A phenylalanine lies in a strand of the type III secretion chaperone SycE from Criblamydiaceae, with its backbone available for pairing and a proline-containing loop nearby. The binder considered here is a nanobody that meets SycE at this site. All structures and binding outcomes that follow are computed, and none is measured.

The target sequence is MNAQQDIKKIFHDLMTQKQGQVFLCSKDMTLRVFDDGSKLSMSCPVYFGSNYLPASVRDAIKKNPPFGSQFSLKTYFIVDEEHYRIFLNYIGSTEELTNMKFFRLMKEFEFMVEEWRIFLDEHDKQDLIYIWKNR

The starting nanobody is QVQLQESGGGLVQAGGSLRLSCAASGSSFRPAAMGWYRQAPGKEREQVAGIYLDGRTKYADSVKGRFTISRDNDTVYLQMNSLKPEDTAVYYCAASFVVYINKPPEYSYWGQGTQVTVSS

Backbone model:
């Protein structure tokens, strides 16, 4: 099975809709088309707490905006306090979006998701060390 | 380092209009939420309007129907019509890259403010 060909079919199906979504299980990614078919979003979890969201993690996403010269995609965070999850989210126009541009967009987004997962996991570990040292 | 800069403030007679702009300096800056706050002398800062990246907007009751917030990627605008003396305040632009399900954003980026004075 060709992964790039599967993504082409997913993109085509979404782009024929005015409102719809699909969950890519292998990528833990939600894709949505909305606003009368004019907007596409991609969403992936970047942090999952067991029973709380640590203050260090919440502070990290406020102080470290997910943009700059190092990143080509403009993304933001969605915090789900009820389920202790943080998502990285992208919203962009579907205008002039081709299969190839979509594939590149998705790959760049996946890279950013992985970088944020590593970064936030490191902050979680530092929070535990901090608490210990202040006993 | 991102800096927000407001412009478009000034002196206007009651019933008049002003249009505020807020732009980020430097590279591209596309926050999830942007907003306008105001603070009159002797009063606490209050939210006037907010706009989200998905297009949703929110307004304080005191300005609803008179003020309109809009955005163009990195720039947010506040169109203020039918101005009243009680709209006199320093107006601040704010931005956030963190949004919450079921509560307002916590704004991390703030402008220096622009004075709006409405004379009777």
């Amino acid at each position: 099975m060709n992964a790039q060909q599967d993504i082409k079919k997913i993109f085509h199906d979404l782009m024929t809709q005015k409102q719809g979504q699909v969950f890519l299980c292998s990528k833990d990614m939600t894709l949505r088309v909305f606003d009368d078919g004019s907007k596409l979003s991609m969403s992936c979890p970047v942090y999952f707490g067991s029973n709380y969201l640590p203050a260090s993690v919440r502070d990290a996403i406020k102080k470290n905006p997910p943009f700059g010269s190092q990143f080509s995609l403009k993304t933001y965070f969605i915090v789900d306090e009820e389920h202790y999850r943080i998502f990285l989210n992208y919203i962009g126009s579907t205008e002039e979006l081709t299969n190839m541009k979509f594939f590149r967009l998705m790959k760049e987004f996946e890279f950013m998701v992985e970088e944020w997962r590593i970064f936030l996991d490191e902050h979680d570990k530092q929070d535990l060390i901090y608490i210990w040292k202040n006993r | 380092q991102v800096q927000l800069q407001e412009s478009g403030g000034g002196l206007v007679q009651a019933g008049g209009s002003l249009r505020l702009s807020c732009a980020a300096s430097g590279s591209s800056f596309r926050p999830a939420a942007m907003g306008w706050y105001r603070q009159a002398p002797g009063k606490e800062r209050e939210q006037v309007a907010g706009i989200y990246l998905d297009g949703r907007t929110k307004y304080a009751d005191s300005v609803k129907g008179r003020f309109t917030i809009s955005r163009d990627n990195d720039t947010v605008y506040l169109q203020m019509n039918s101005l009243k003396p009680e709209d006199t305040a320093v107006y601040y632009c704010a931005a956030s890259f963190v949004v919450y399900i079921n509560k307002p954003p916590e704004y991390s980026y703030w402008g220096q403010g622009t004075q709006v004075t409405v004379s009777s």

Numbering is sequential along each chain, rather than by an antibody scheme. In the starting model, binder residues F97, V99 and I101 of CDR3 form backbone hydrogen bonds with target F77 and V79. Binder K103 and E106 make salt bridges with target E81 and K62, respectively, while CDR1 and CDR2 rest against target F67, K74 and Y76. Each round makes edits to the reference, the best nanobody so far.

In round 1, F97W/V99R/K103R is likely a severe setback. The reference has F97 against target P65, P66 and F67, V99 against target Y76 and I78, and K103 paired with target E81. The variant has no reliable pose. A charged arginine may suit the hydrophobic surroundings of position 99 poorly, but the edits cannot be separated.

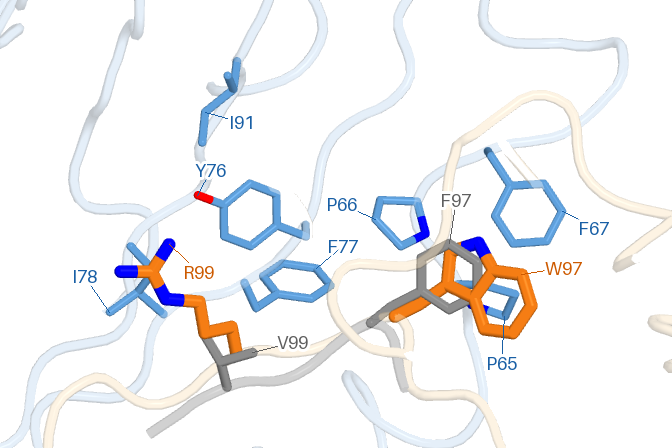
V99R and F97W are overlaid on the reference pose near target P65, F67, Y76 and I78, with old side chains gray, new ones orange and target residues blue. These views use one predicted model apiece and draw its polar contacts as dashes; the description keeps to bonds found in a majority of the models.

In round 2, F97Y/Y100F has essentially no predicted effect on binding. One ring gains a hydroxyl and the other loses one. Position 97 still lies against target P65, P66 and F67, and position 100 against target V79 and E81, consistent with the rings supplying these contacts. The reference stays.

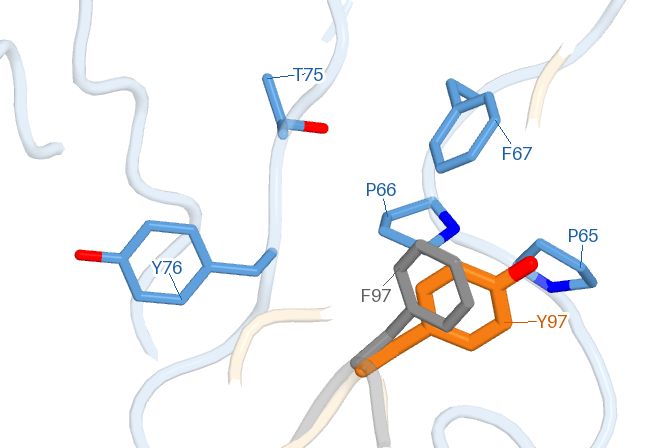
F97Y is shown beside target P65, P66 and F67.

In round 3, modelled engagement of the target by the F97A variant wanes. Alanine removes the ring that covers target P65, P66 and F67, and no dependable pose emerges. This reference appears to need more than a methyl group there.

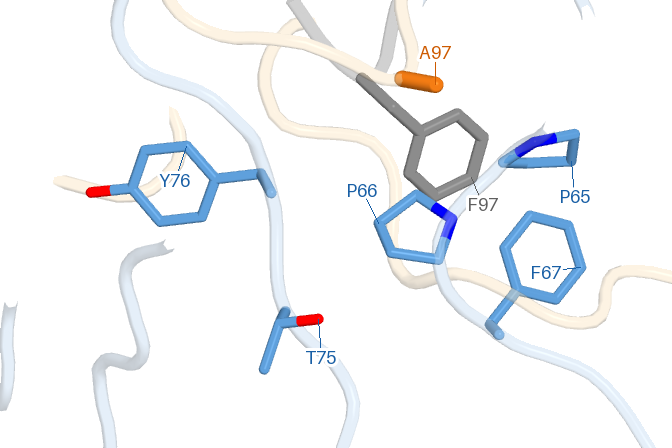
F97A is overlaid on the reference pose near target P65, P66 and F67.

In round 4, Y100F/E106T is likely a major setback. Threonine cannot reproduce the salt bridge from binder E106 to target K62, and the binding mode becomes uncertain. Because Y100F is tolerated in round 2, suspicion falls on the loss of glutamate.

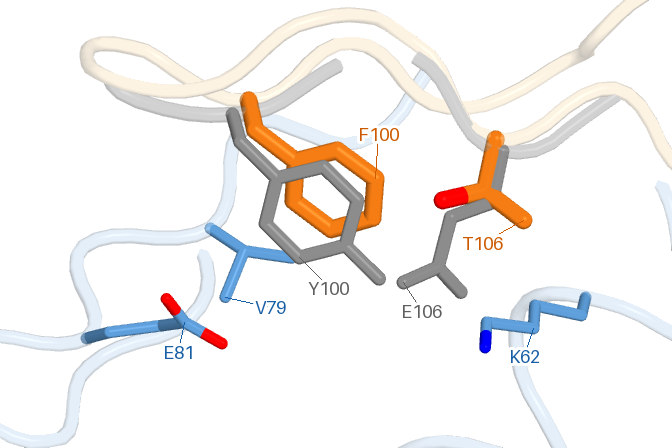
Y100F/E106T is overlaid on the reference pose near target K62, V79 and E81.

In round 5, Y100F/E106P is predicted to impair binding greatly, again leaving no trustworthy pose. Proline also removes the charge facing target K62, and it restricts the CDR3 backbone. That two different replacements fare alike suggests the salt bridge helps hold this reference in place.

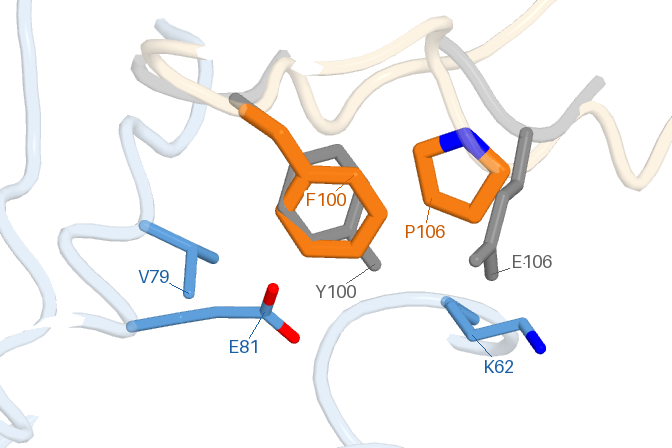
Y100F/E106P is shown with target K62, V79 and E81.

In round 6, computed engagement by the F29L variant persists about unchanged. This CDR1 side chain trades contact with target F67 for contact with target P65. A smaller hydrophobic group seems able to find another partner in the same loop. The edit is not kept.

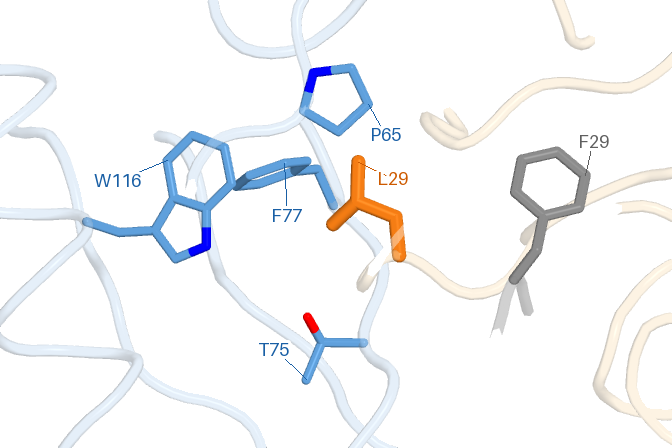
F29L is shown near target P65 and F77, with the old binder laid onto the new pose.

In round 7, S28R/A32M is likely a large setback. In the reference, binder S28 grazes target K74 and binder A32 sits against target Y76. Arginine could repel the lysine, and methionine could crowd the tyrosine, but without a credible pose both explanations remain conjecture.

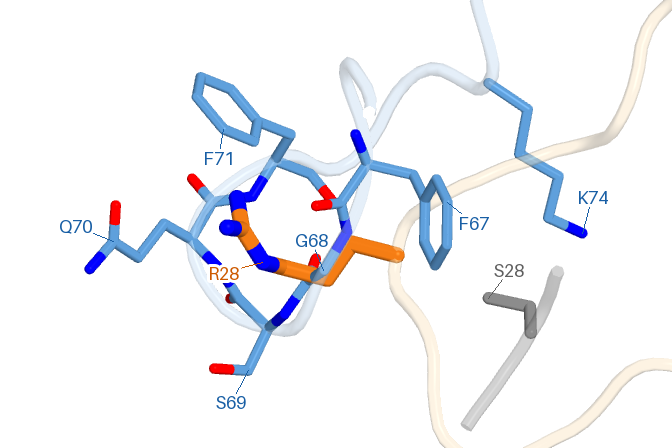
S28R is overlaid on the reference pose near target F67, F71 and K74.

In round 8, F29Y/L53R is expected to impair binding severely. The edits add polarity at two hydrophobic contacts, binder F29 with target F67 and binder L53, in CDR2, with target Y76. The variant cannot be placed with confidence, and either edit could be responsible.

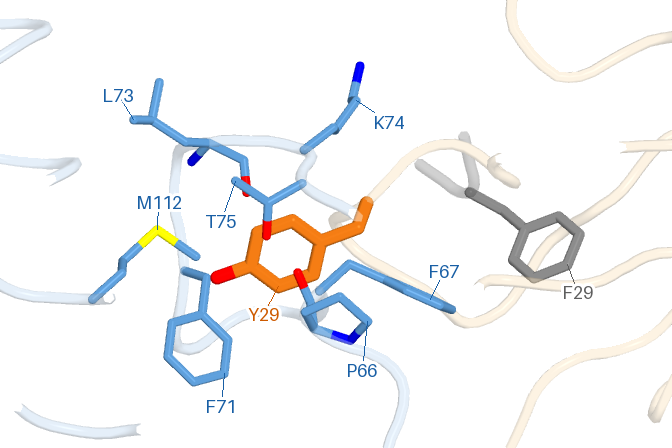
F29Y is overlaid on the reference pose near target P66, F67 and K74.

In round 9, predicted engagement by the F97L/Y100F/K103A variant falls sharply, with no settled pose. Leucine replaces the ring against the target's proline loop, while alanine removes the charge that pairs with target E81. Their separate costs are unknown.

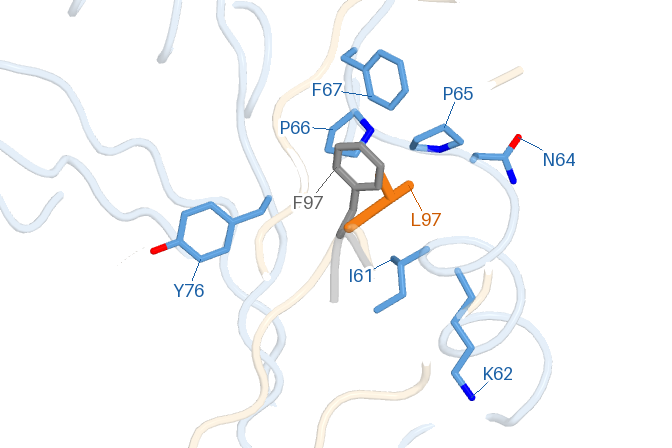
F97L is overlaid on the reference pose near target P65, P66 and F67.

In round 10, R30Q/A32G/Y100F is likely a large improvement. Binder Q30 keeps the contact that arginine makes with target K74, G32 only brushes target Y76, and F100 stays against target V79 and E81. Binder V99 loses its contact with target I78. Removing a positive charge beside a lysine may relieve repulsion, and glycine may give the tyrosine room, though no single edit can be credited. This variant becomes the reference.

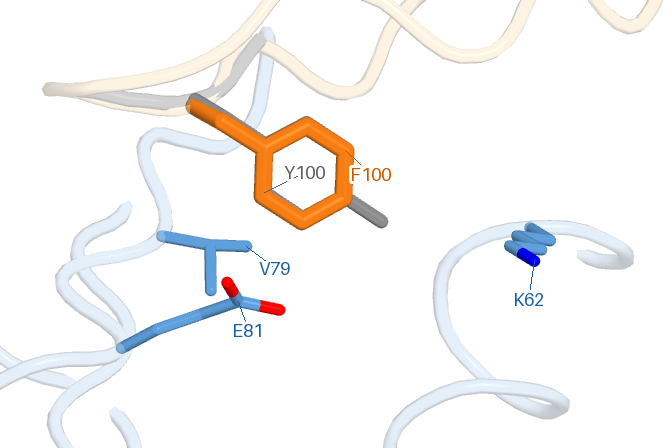
Y100F is shown beside target K62, V79 and E81.

In round 11, F29W/V99W/Y109N is predicted to impair binding badly. Binder F29 and Y109 make only glancing contacts in the reference, with target K74 and P65, respectively. Binder V99, however, lies against target Y76 and hydrogen-bonds to the target strand. Tryptophan might crowd that pairing, but no reliable pose is available to show it.

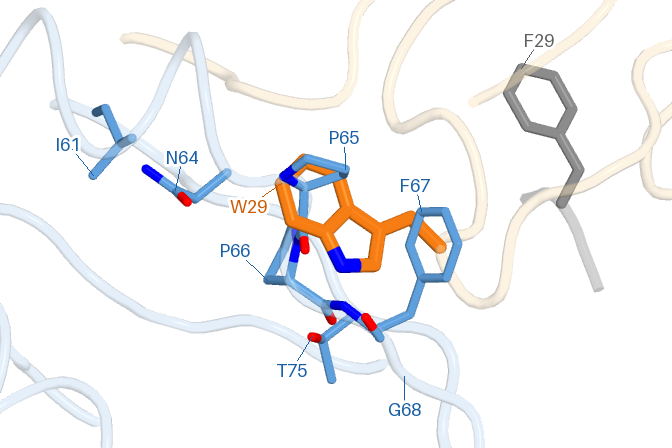
F29W is overlaid on the reference pose near target N64, P65 and F67.

In round 12, modelled engagement by the V98P/F100W variant wanes steeply. Binder V98 touches target I61, K62 and F77, whereas proline retains only I61. The neighbouring binder F97 loses target P65 and P66 and its backbone bond to target F77, and new CDR1 contacts do not compensate. Since W100 still reaches target V79 and E81, distortion of the strand by proline is the more plausible cause.

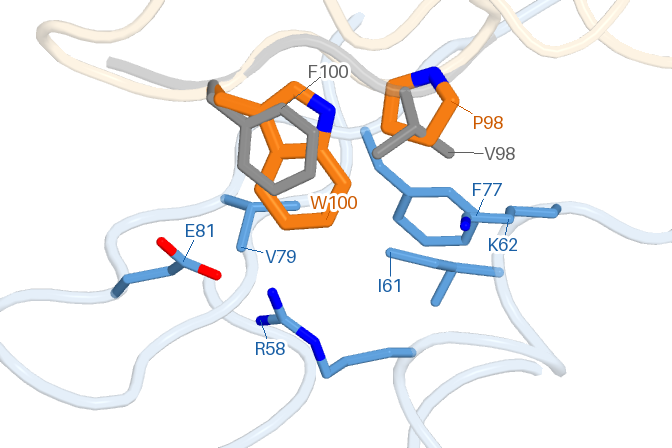
V98P/F100W is shown with target I61, K62, F77, V79 and E81.

In round 13, F97I is likely a wash. Isoleucine leaves target P65, P66 and F67 for target K62 but preserves the backbone bond to target F77. CDR1 meanwhile gains contacts with target K63, N64 and T75, which may offset the missing ring. The reference is unchanged.

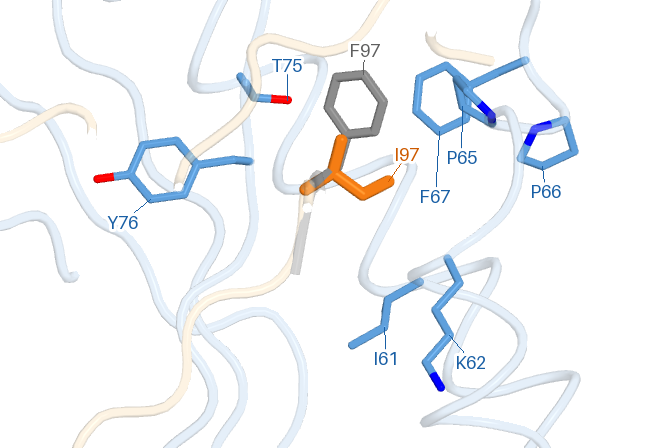
F97I is shown near target K62, P65, P66 and F67.

In round 14, K103R has no appreciable effect on predicted binding. Arginine keeps the salt bridge to target E81, so either cation appears to serve. Binder F29 gains contacts and binder F97 loses some, with no net benefit, and lysine is retained.

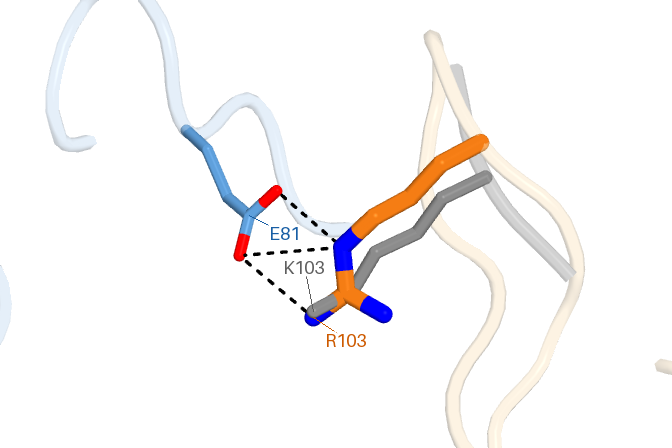
K103R is shown facing target E81.

In round 15, computed engagement by the F100V variant weakens. Valine touches the same target residues, V79 and E81, so the contacts alone do not explain the decline. A broad ring probably covers that surface more fully than a short, branched side chain.

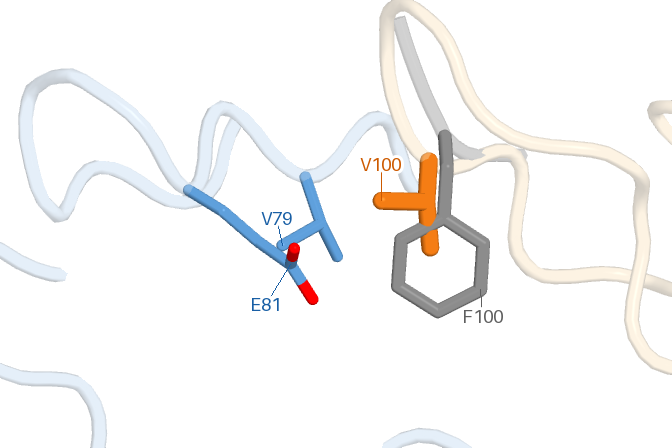
F100V is shown beside target V79 and E81.

In round 16, F97Y/N102W is likely a setback. Binder N102 scarcely reaches target E82, whereas tryptophan lies against target E81 and E82, and new backbone hydrogen bonds form to E81. However, binder K103 loses its salt bridge, and Y97 keeps the bond to target F77 without packing on the proline loop. The added contacts apparently do not repay these losses.

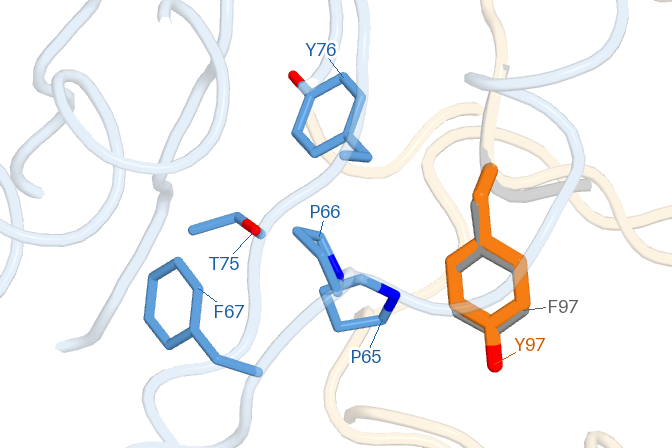
F97Y is shown near target P65, P66 and F67.

In round 17, S27A/S28N is predicted to improve binding. The CDR1 serines contribute little contact, but binder N28 now rests on target N64 and G68 and makes a backbone hydrogen bond to N64. Binder A27 touches the target lightly, binder G26 also bonds to N64, and binder F29 settles on target K63 and N64. CDR1 seems to take over the grip on this loop as binder F97 leaves target P65 and P66. The pair is carried forward as the new reference.

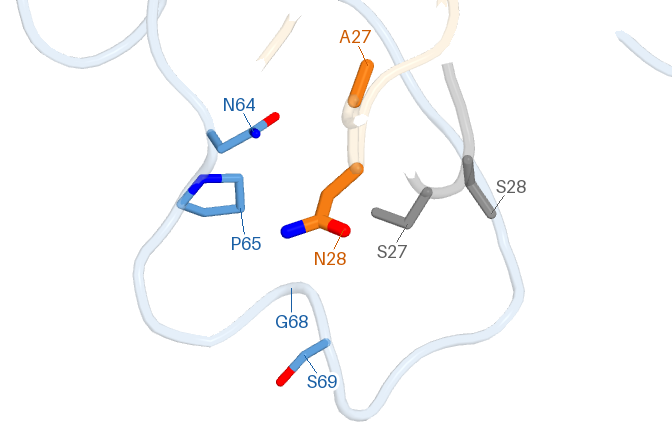
S27A/S28N is shown near target N64, P65 and G68, with the old binder laid onto the new pose.

In round 18, modelled engagement by the F97A variant intensifies, and the edit is kept. In this reference, binder F97 supplies only its backbone bond to target F77. Alanine preserves that bond and touches target K62, while binder A27 gains a backbone bond to target K74 and binder Q30 packs against target T75 and Y76. The contrast with round 3 suggests that the ring becomes an obstacle once CDR1 holds the loop. The value of an edit depends on the surrounding sequence.

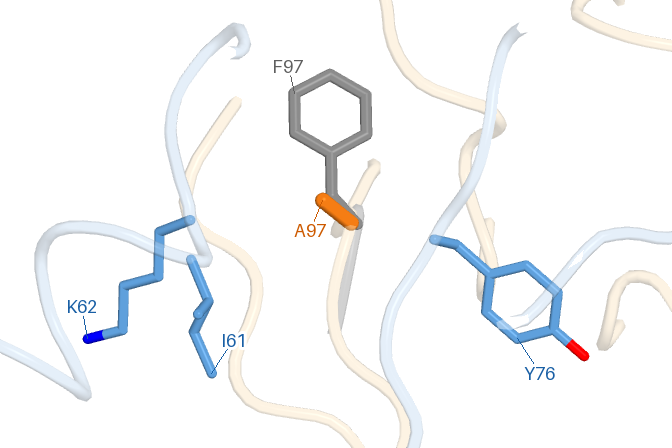
F97A is shown beside target I61, K62 and Y76.

The best design overall carries S27A/S28N/R30Q/A32G/F97A/Y100F. It has a confidently modelled interface and is predicted to bind far better than the starting nanobody.

Its sequence is QVQLQESGGGLVQAGGSLRLSCAASGANFQPGAMGWYRQAPGKEREQVAGIYLDGRTKYADSVKGRFTISRDNDTVYLQMNSLKPEDTAVYYCAASAVVFINKPPEYSYWGQGTQVTVSS

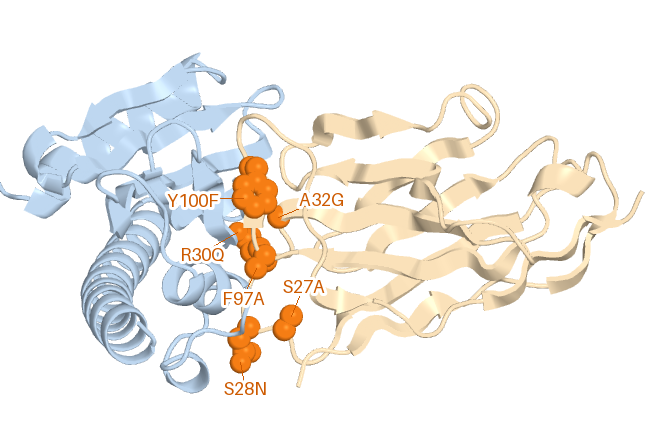
The final complex is shown with the target pale blue, the binder pale orange and the side chains that differ from the start as orange spheres.

The predictions favor a binder that pairs with the backbone of target F77 and V79 through CDR3 positions 97, 99 and 101. They support compact hydrophobic side chains at binder 98, 99 and 101, phenylalanine over valine at 100, and lysine or arginine at 103, facing target E81. Outside CDR3, the favored design has N28 at target N64, neutral Q30 along target K74 to Y76, glycine at 32, and L53 against target Y76 and I91. The binder's framework D74 adds a salt bridge to target K74.

Binder position 97 is best kept small once CDR1 holds the target loop, although the starting design prefers a ring to alanine. Binder E106 is worth retaining, even though its salt bridge is absent from the final model. On the less certain evidence of combined edits, the predictions disfavor proline at binder 98, bulk or charge at 99, and larger or positively charged side chains facing target K74 and Y76.